# Editing a minibinder against a DUF493 protein

The target is a DUF493 domain-containing protein from Flavobacteriaceae. The site takes in its C-terminal strand, the neighbouring face of its sheet with the adjoining loops, and the start of its N-terminal helix.

Target sequence: MNQQQEDFFERLKEELDKSTESWPLDYLYKFIVPNDENKIQQIESAFAGSDAKFTTKQSGKGNFISVSIRVMMPDADSIIDKYKQVSSVEGIISL

Starting minibinder, 64 residues: QVIREGFWDLRFEFKGKSPEERERILRKYLDEAIEEIAELLGLENSIPVVEEDEDGVRIEFYEQ

The predicted pose of the binder on its target:
Amino acid sequence: MNQQQEDFFERLKEELDKSTESWPLDYLYKFIVPNDENKIQQIESAFAGSDAKFTTKQSGKGNFISVSIRVMMPDADSIIDKYKQVSSVEGIISL
Amino acid sequence: QVIREGFWDLRFEFKGKSPEERERILRKYLDEAIEEIAELLGLENSIPVVEEDEDGVRIEFYEQ
């Protein structure tokens, strides 16, 4: 995991700590991947066994898919851990 | 002014590449992909700025 990702996670944790009054938090993840069903399944499997709600959308040209996950998360560290867990998906864009 | 930030992981594409090869790969991905990414984010009217890293690209979308 590189420095720019670590900086992103540090900023995210600071924002969550500053802005979140109570936990659990209804959090919205958004990822974009090349249009590959296996990559979508990898993302979804990271949230298996949870109350996650998934929405996917294909780009107009069809080369990319966005995966949006709305899920109750118990704390900031858990939120960041999911970003880290899916970071192994090849070509993923984390937002 | 930054309305969205993201990281595009290109570790496998950048591994073992010279700086010149990384730039070519980045240009290719930007040419093929950034419009579709902005579309998926609802940011077609924003200004994308990219910053290359050894493992990928930080993408920032700015308000016009």

At the outset, the binder's first strand pairs with the backbone of target I92 and S94, laying binder W8 against target F64, G91 and I93. The binder's helix covers the sheet around target I32, while its second and third strands approach target N2 and Q4. Nothing here is measured in a lab: every structure and outcome is a computed prediction. Each variant is made from the best design so far, called the working design.

## 1. D53E

Binder D53, on the second strand, hydrogen-bonds to target N2 and rests against target Q4. Relative to the working design, lengthening it to glutamate makes the predicted interaction neither stronger nor weaker. E53 keeps the Q4 contact and loses the hydrogen bond, which suggests that bond is worth little. The edit is not kept.

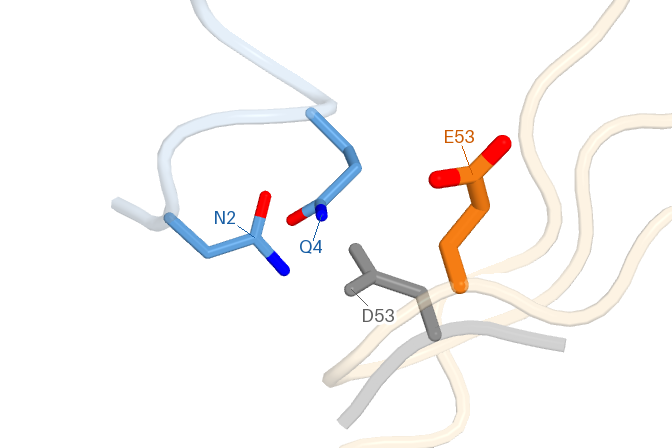
D53E beside target N2 and Q4, with the old side chain in gray, the new one in orange and target residues in blue. Dashes in these pictures mark polar contacts in a single prediction; the description keeps to bonds found in a majority of the models.

## 2. F12N

Binder F12, in the loop after the first strand, leans on target E90. In the prediction, the F12N variant looks like neither a better nor a worse binder than the working design. Asparagine stays against E90 and adds a hydrogen bond, perhaps a fair trade for the ring's surface. F12 remains.

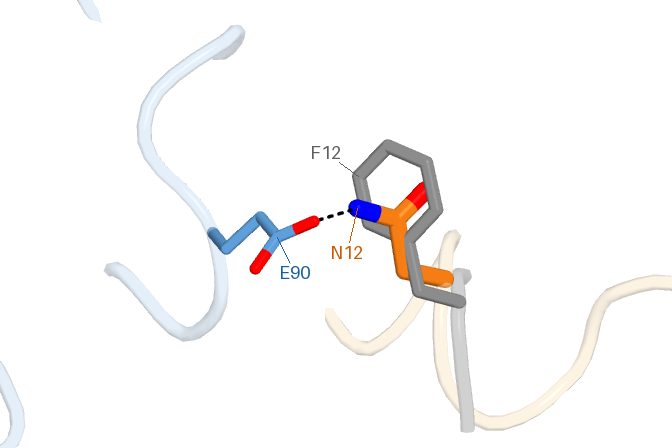
F12N next to target E90.

## 3. E5P, E52D and R58Q

Binder E5, on the first strand, forms a salt bridge with target R11. Binder E52 only grazes target Q4, while binder R58 lies against Q4 and near the like charge of target R11. If tested, this variant is expected to come out behind the working design.

No reliable pose emerges, so there are no new contacts to read. Proline is a reasonable suspect, since it removes the salt bridge and suits strands poorly, but the three edits cannot be separated. All are dropped.

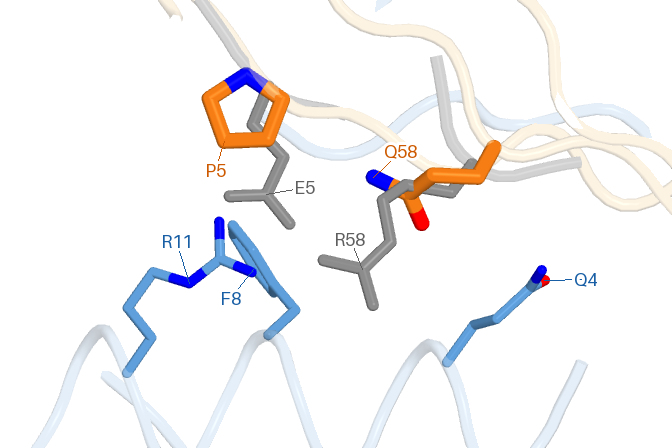
E5P and R58Q with target Q4, F8 and R11.

## 4. R11A, E35Y and D55S

The binder's loop residue R11 and helix residue E35 just brush target S87 and K61, respectively, and its loop residue D55 touches target N2. With these edits applied, binding is predicted to stay flat.

Neither A11 nor Y35 holds a steady contact. S55 gains a hydrogen bond to target N2 as binder D53 loses its own, and binder W8 comes off target F64. The changes may be minor or may cancel, and none is carried forward.

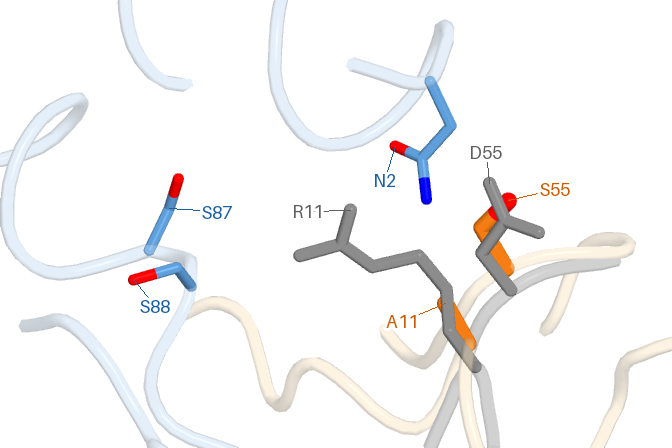
D55S and R11A with target N2, S87 and S88.

## 5. D53F

An aromatic ring replaces binder D53, with its hydrogen bond to target N2 and its contact with target Q4. What happens to predicted binding is that it goes up.

F53 touches only Q4, just as glutamate did, so the contacts alone do not explain the gain. A flat, uncharged ring may cover the glutamine better, and costs less to strip of water than a carboxylate. D53F enters the working design.

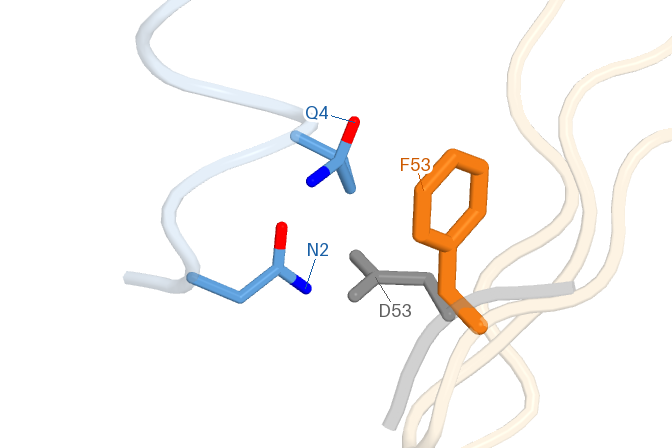
D53F beside target N2 and Q4.

## 6. I37Q

Binder I37 points from the helix onto target I32 and I93. The I37Q variant's modelled grip on the target is far looser than before. The binder can no longer be placed with confidence, probably because a polar amide finds no hydrogen-bond partner against two isoleucines. I37 stays.

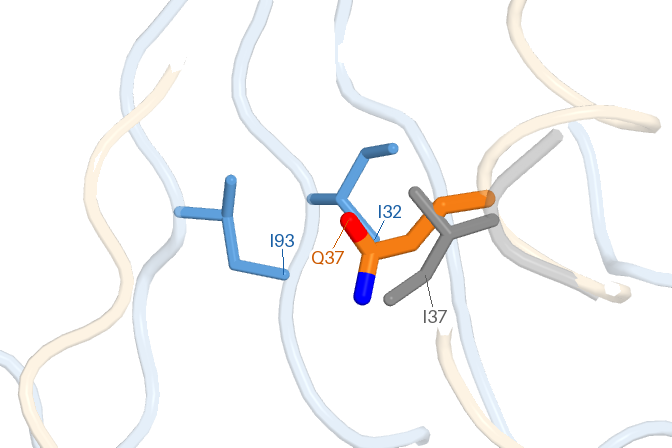
I37Q with target I32 and I93.

## 7. F7Y

Binder F7 lies against target Q4 and Q5 while its backbone pairs with target S94. Relative to the working design, F7Y makes the computed interaction stronger. Tyrosine preserves those contacts and also reaches target N2, with a hydrogen bond. The added hydroxyl seems to suit this polar end of the target's helix, and the edit is kept.

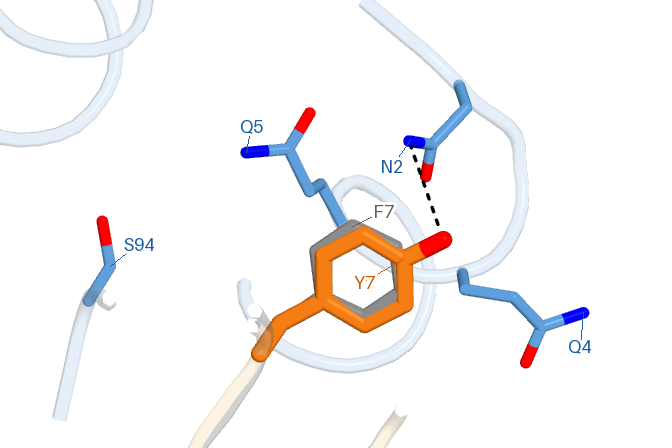
F7Y among target N2, Q4, Q5 and S94.

## 8. L40M

Binder L40, late in the helix, sits on a broad patch made of target I32, K57 to S59 and F64 to S66. The L40M variant looks, as modelled, like a much worse binder than the working design.

Methionine loses target K57 and Q58. Elsewhere, binder E32 loses its salt bridge to target K61, and binder W8 and E39 each lose some packing, although binder Y7 and D9 pick up contacts on the target's helix. The longer, unbranched side chain may seat the binder differently. The edit is discarded.

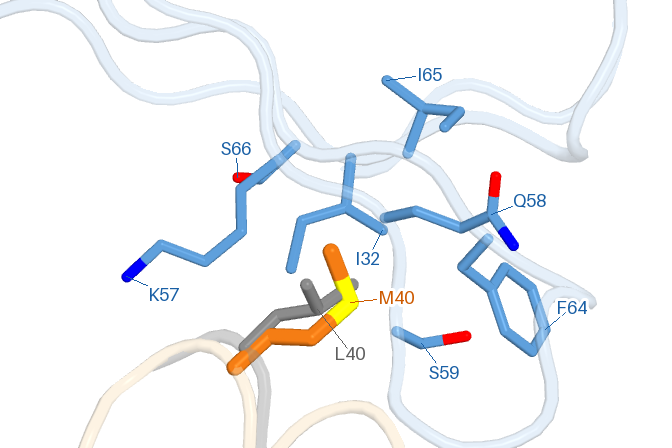
L40M over target I32, K57 to S59 and F64 to S66.

## 9. D9N, F12E and E13M

Binder D9 pairs with the backbone of target I92. In the following loop, binder F12 rests on target E90 and binder E13 skims target G91. If tested, this variant is predicted to finish ahead of the working design.

N9 extends the backbone pairing to target G91 and hydrogen-bonds to the backbone of target S87, a bond that binder R11 gives up. E12 and M13 both make backbone hydrogen bonds to target E90. A better-knit strand end and loop is the likely reason, though this variant cannot apportion the credit. All three edits go forward.

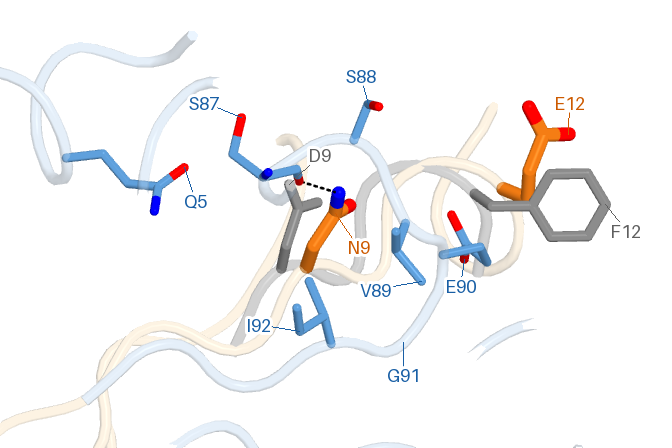
D9N and F12E with target Q5 and the stretch from S87 to I92.

## 10. W8Y and L41A

Binder W8 covers target F64, G91 and I93 and hydrogen-bonds to the G91 backbone. Binder L41, on the helix, meets target K30, I32 and L95. With both side chains made smaller, binding is expected to go down.

Y8 loses F64 and the hydrogen bond, and A41 scarcely reaches its old partners. Binder Y7 also loses packing, and the salt bridge to target K61 passes from binder E32 to E35. Thinner hydrophobic cover at either edited position could explain the drop. Neither edit is kept.

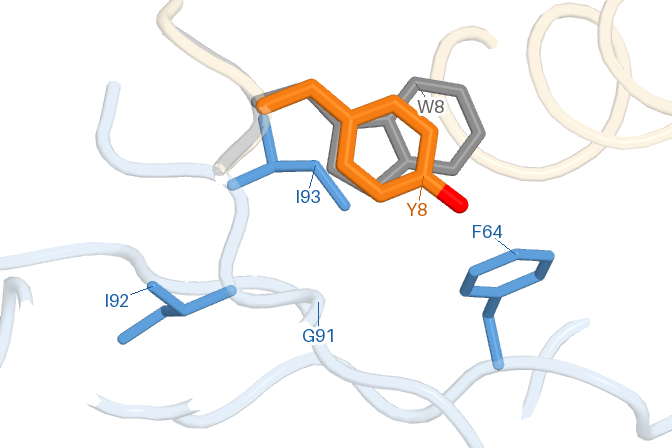
W8Y against target F64, G91, I92 and I93.

## 11. Y7S and E36K

Binder Y7 contacts target N2, Q4 and Q5 and pairs with target S94. Binder E36 nestles into the target's loop, hydrogen-bonding to S59 and N63. This variant's predicted grip is far looser than before.

There is no trustworthy pose to inspect. Serine gives up the ring's packing and lysine cannot accept hydrogen bonds as glutamate does, so either or both may be responsible. The working design is unchanged.

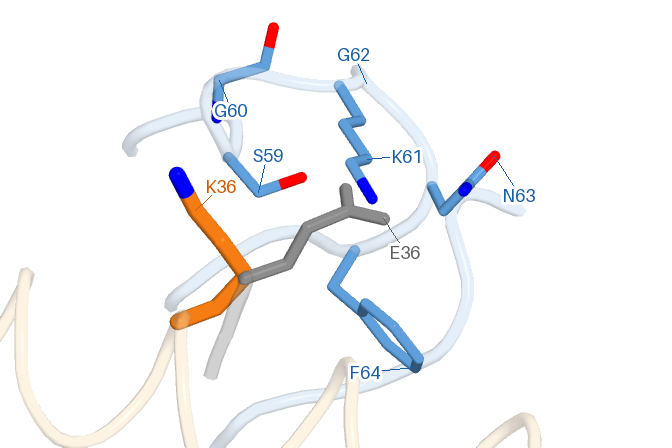
E36K beside target residues S59 to F64.

## 12. E32S and D55H

Binder E32 forms a salt bridge from the helix to target K61, and binder D55 hydrogen-bonds to target N2. Relative to the working design, these edits leave the modelled interaction neither stronger nor weaker.

S32 hardly reaches K61, H55 has no lasting contact, and binder R58 loses a hydrogen bond to target Q4. These polar links probably add little because water competes for them. The edits are set aside.

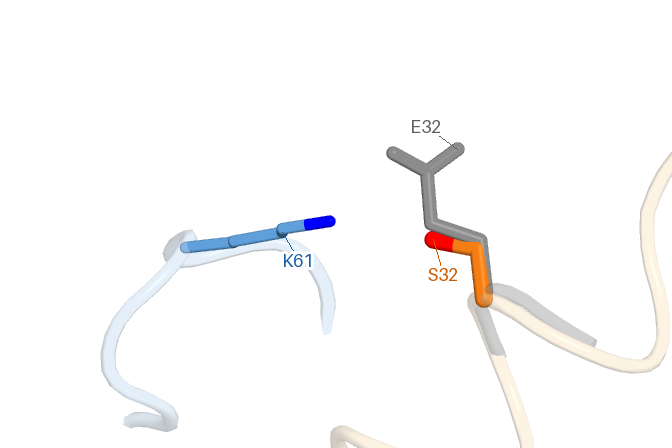
E32S near target K61.

## 13. Y7I and L40Q

Binder Y7, against target N2, Q4 and Q5, becomes aliphatic. Binder L40, on the patch around target I32, F64 and S66, becomes polar. In the prediction, this variant looks like a better binder than the working design.

I7 keeps the pairing with target S94 and sits against target Q5 and F8, while Q40 hydrogen-bonds to target K30 and S66. The helix appears to slide by about a turn: binder E32 takes over the target's S59 and N63, binder E36 moves to a salt bridge with target K57, and binder Y29 reaches target N63.

Isoleucine favors strands, and glutamine finds polar partners in this new seating that methionine did not, but neither edit is tested alone. Both join the working design.

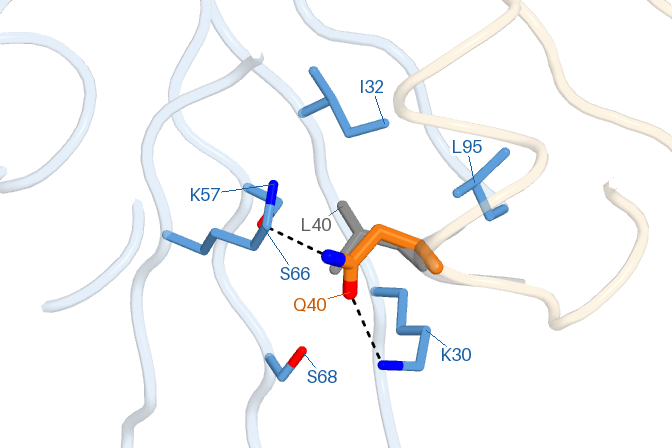
L40Q, with the old binder laid onto the new pose, among target K30, I32, K57, S66, S68 and L95.

## 14. E36A

Binder E36 now lies on target I32, S59 and S66, with a salt bridge to target K57 and a hydrogen bond to S66. If tested, E36A is expected to come out level with the working design.

Alanine makes only glancing contact, and binder Q40 loses its hydrogen bonds too. New packing of binder E39 on target K57 and binder I7 on target Q4 may compensate, or this polar network may matter less than it appears to. E36 is retained.

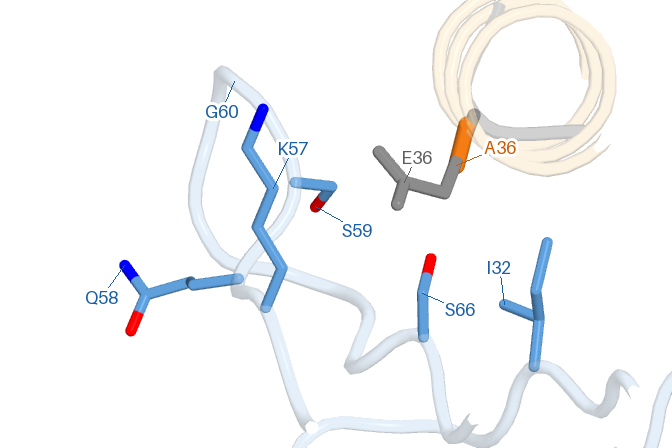
E36A with target I32, K57 to G60 and S66.

## 15. E12F

Binder E12 touches target E90 and hydrogen-bonds to it through the backbone. If the original phenylalanine is restored, predicted binding goes down sharply.

F12 still touches E90 but lacks the backbone bond. Binder N9 also comes off target Q5, and binder D55 loses its hydrogen bond to target N2. Glutamate therefore seems important in this background, probably through the shape of the loop, since two acids would not attract. Asparagine was no better than phenylalanine earlier, so polarity alone may not suffice. E12 stays.

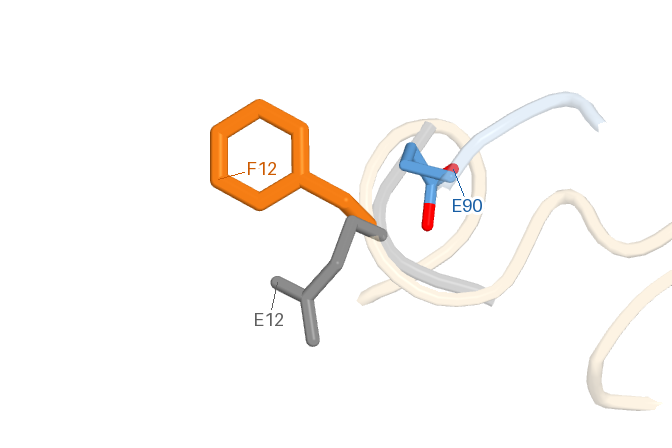
E12F next to target E90.

## 16. R11K, E36K and Q40E

Binder R11 only brushes target E90, binder E36 pairs with target K57, and binder Q40 hydrogen-bonds to target K30 and S66. What happens to computed binding with these edits is that it stays put.

K11 has no steady contact. K36 keeps the old packing and bonds to the backbone of target K57, while E40 forms a salt bridge with target K30 and holds on to S66. In this seating, position 36 seems tolerant, as alanine also suggested, though E40 could be offsetting a loss. None of the edits is adopted.

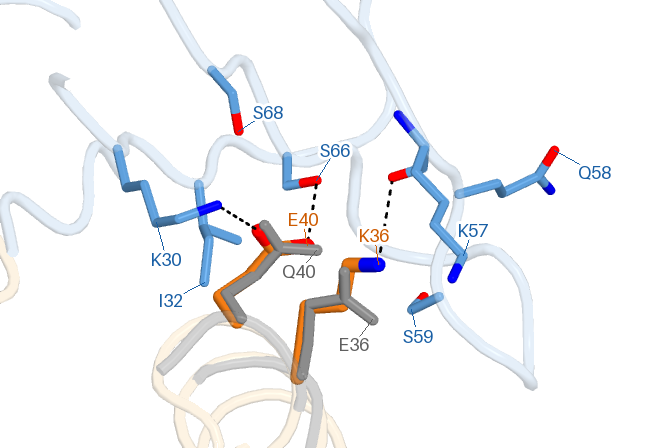
E36K and Q40E with target K30, I32, K57, S59 and S66.

## 17. R58F

Binder R58, on the third strand, hydrogen-bonds to target Q4 and sits near the positive charge of target R11. The R58F variant's predicted grip is no tighter or looser than before.

The ring settles against target Q4 and F8 and removes the like-charge pairing. However, the hydrogen bond goes, as does packing by binder N9 and D55, so gains and losses plausibly balance. R58 remains.

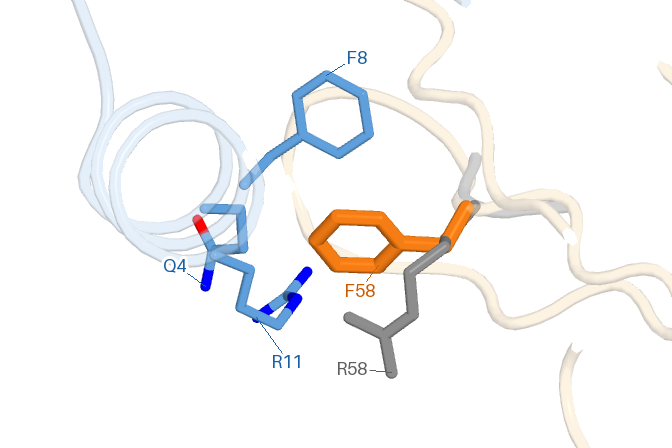
R58F with target Q4, F8 and R11.

## The resulting design

The best design overall is variant 13, which differs from the start by F7I, D9N, F12E, E13M, L40Q and D53F. It is predicted to bind far better than the starting design, and its interface is modelled with confidence.

Final sequence: QVIREGIWNLREMFKGKSPEERERILRKYLDEAIEEIAEQLGLENSIPVVEEFEDGVRIEFYEQ

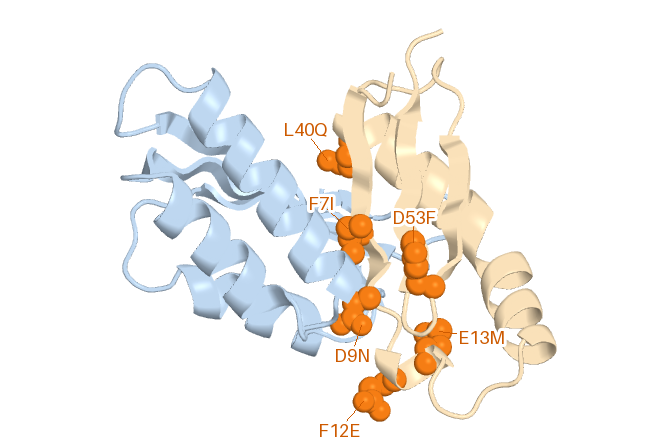
The whole final complex, with the target in pale blue, the binder in pale orange and the side chains that differ from the start as orange spheres.

## What this target wants from a binder

The predictions favor a binder strand paired with target G91, I92 and S94, followed by a loop whose backbone bonds to target E90. Binder N9, E12 and M13 serve well together here, with E12 the only one supported by a single edit.

They also favor hydrophobic cover over target I32, F64, I93 and L95, supplied by binder W8, I37 and L41. Against the target's N-terminal helix, they prefer phenylalanine to an acid at binder position 53, and a substantial side chain at position 7: tyrosine, or isoleucine when paired with Q40. Position 40 depends on how the helix sits, taking leucine in the original seating and glutamine or glutamate when it faces target K30 and S66.

The single edits to avoid, on these predictions, are glutamine at binder position 37, methionine at 40 in the original seating, and a return to phenylalanine at 12 in the remodelled loop. Shrinking W8 and L41 together, combining Y7S with E36K, and the set containing E5P also fare poorly. Edits at binder positions 11, 35 and 55, R58F, and changes at 36 after the helix shifts make little predicted difference, so a modelled salt bridge or hydrogen bond is not enough to show that a position carries the interface.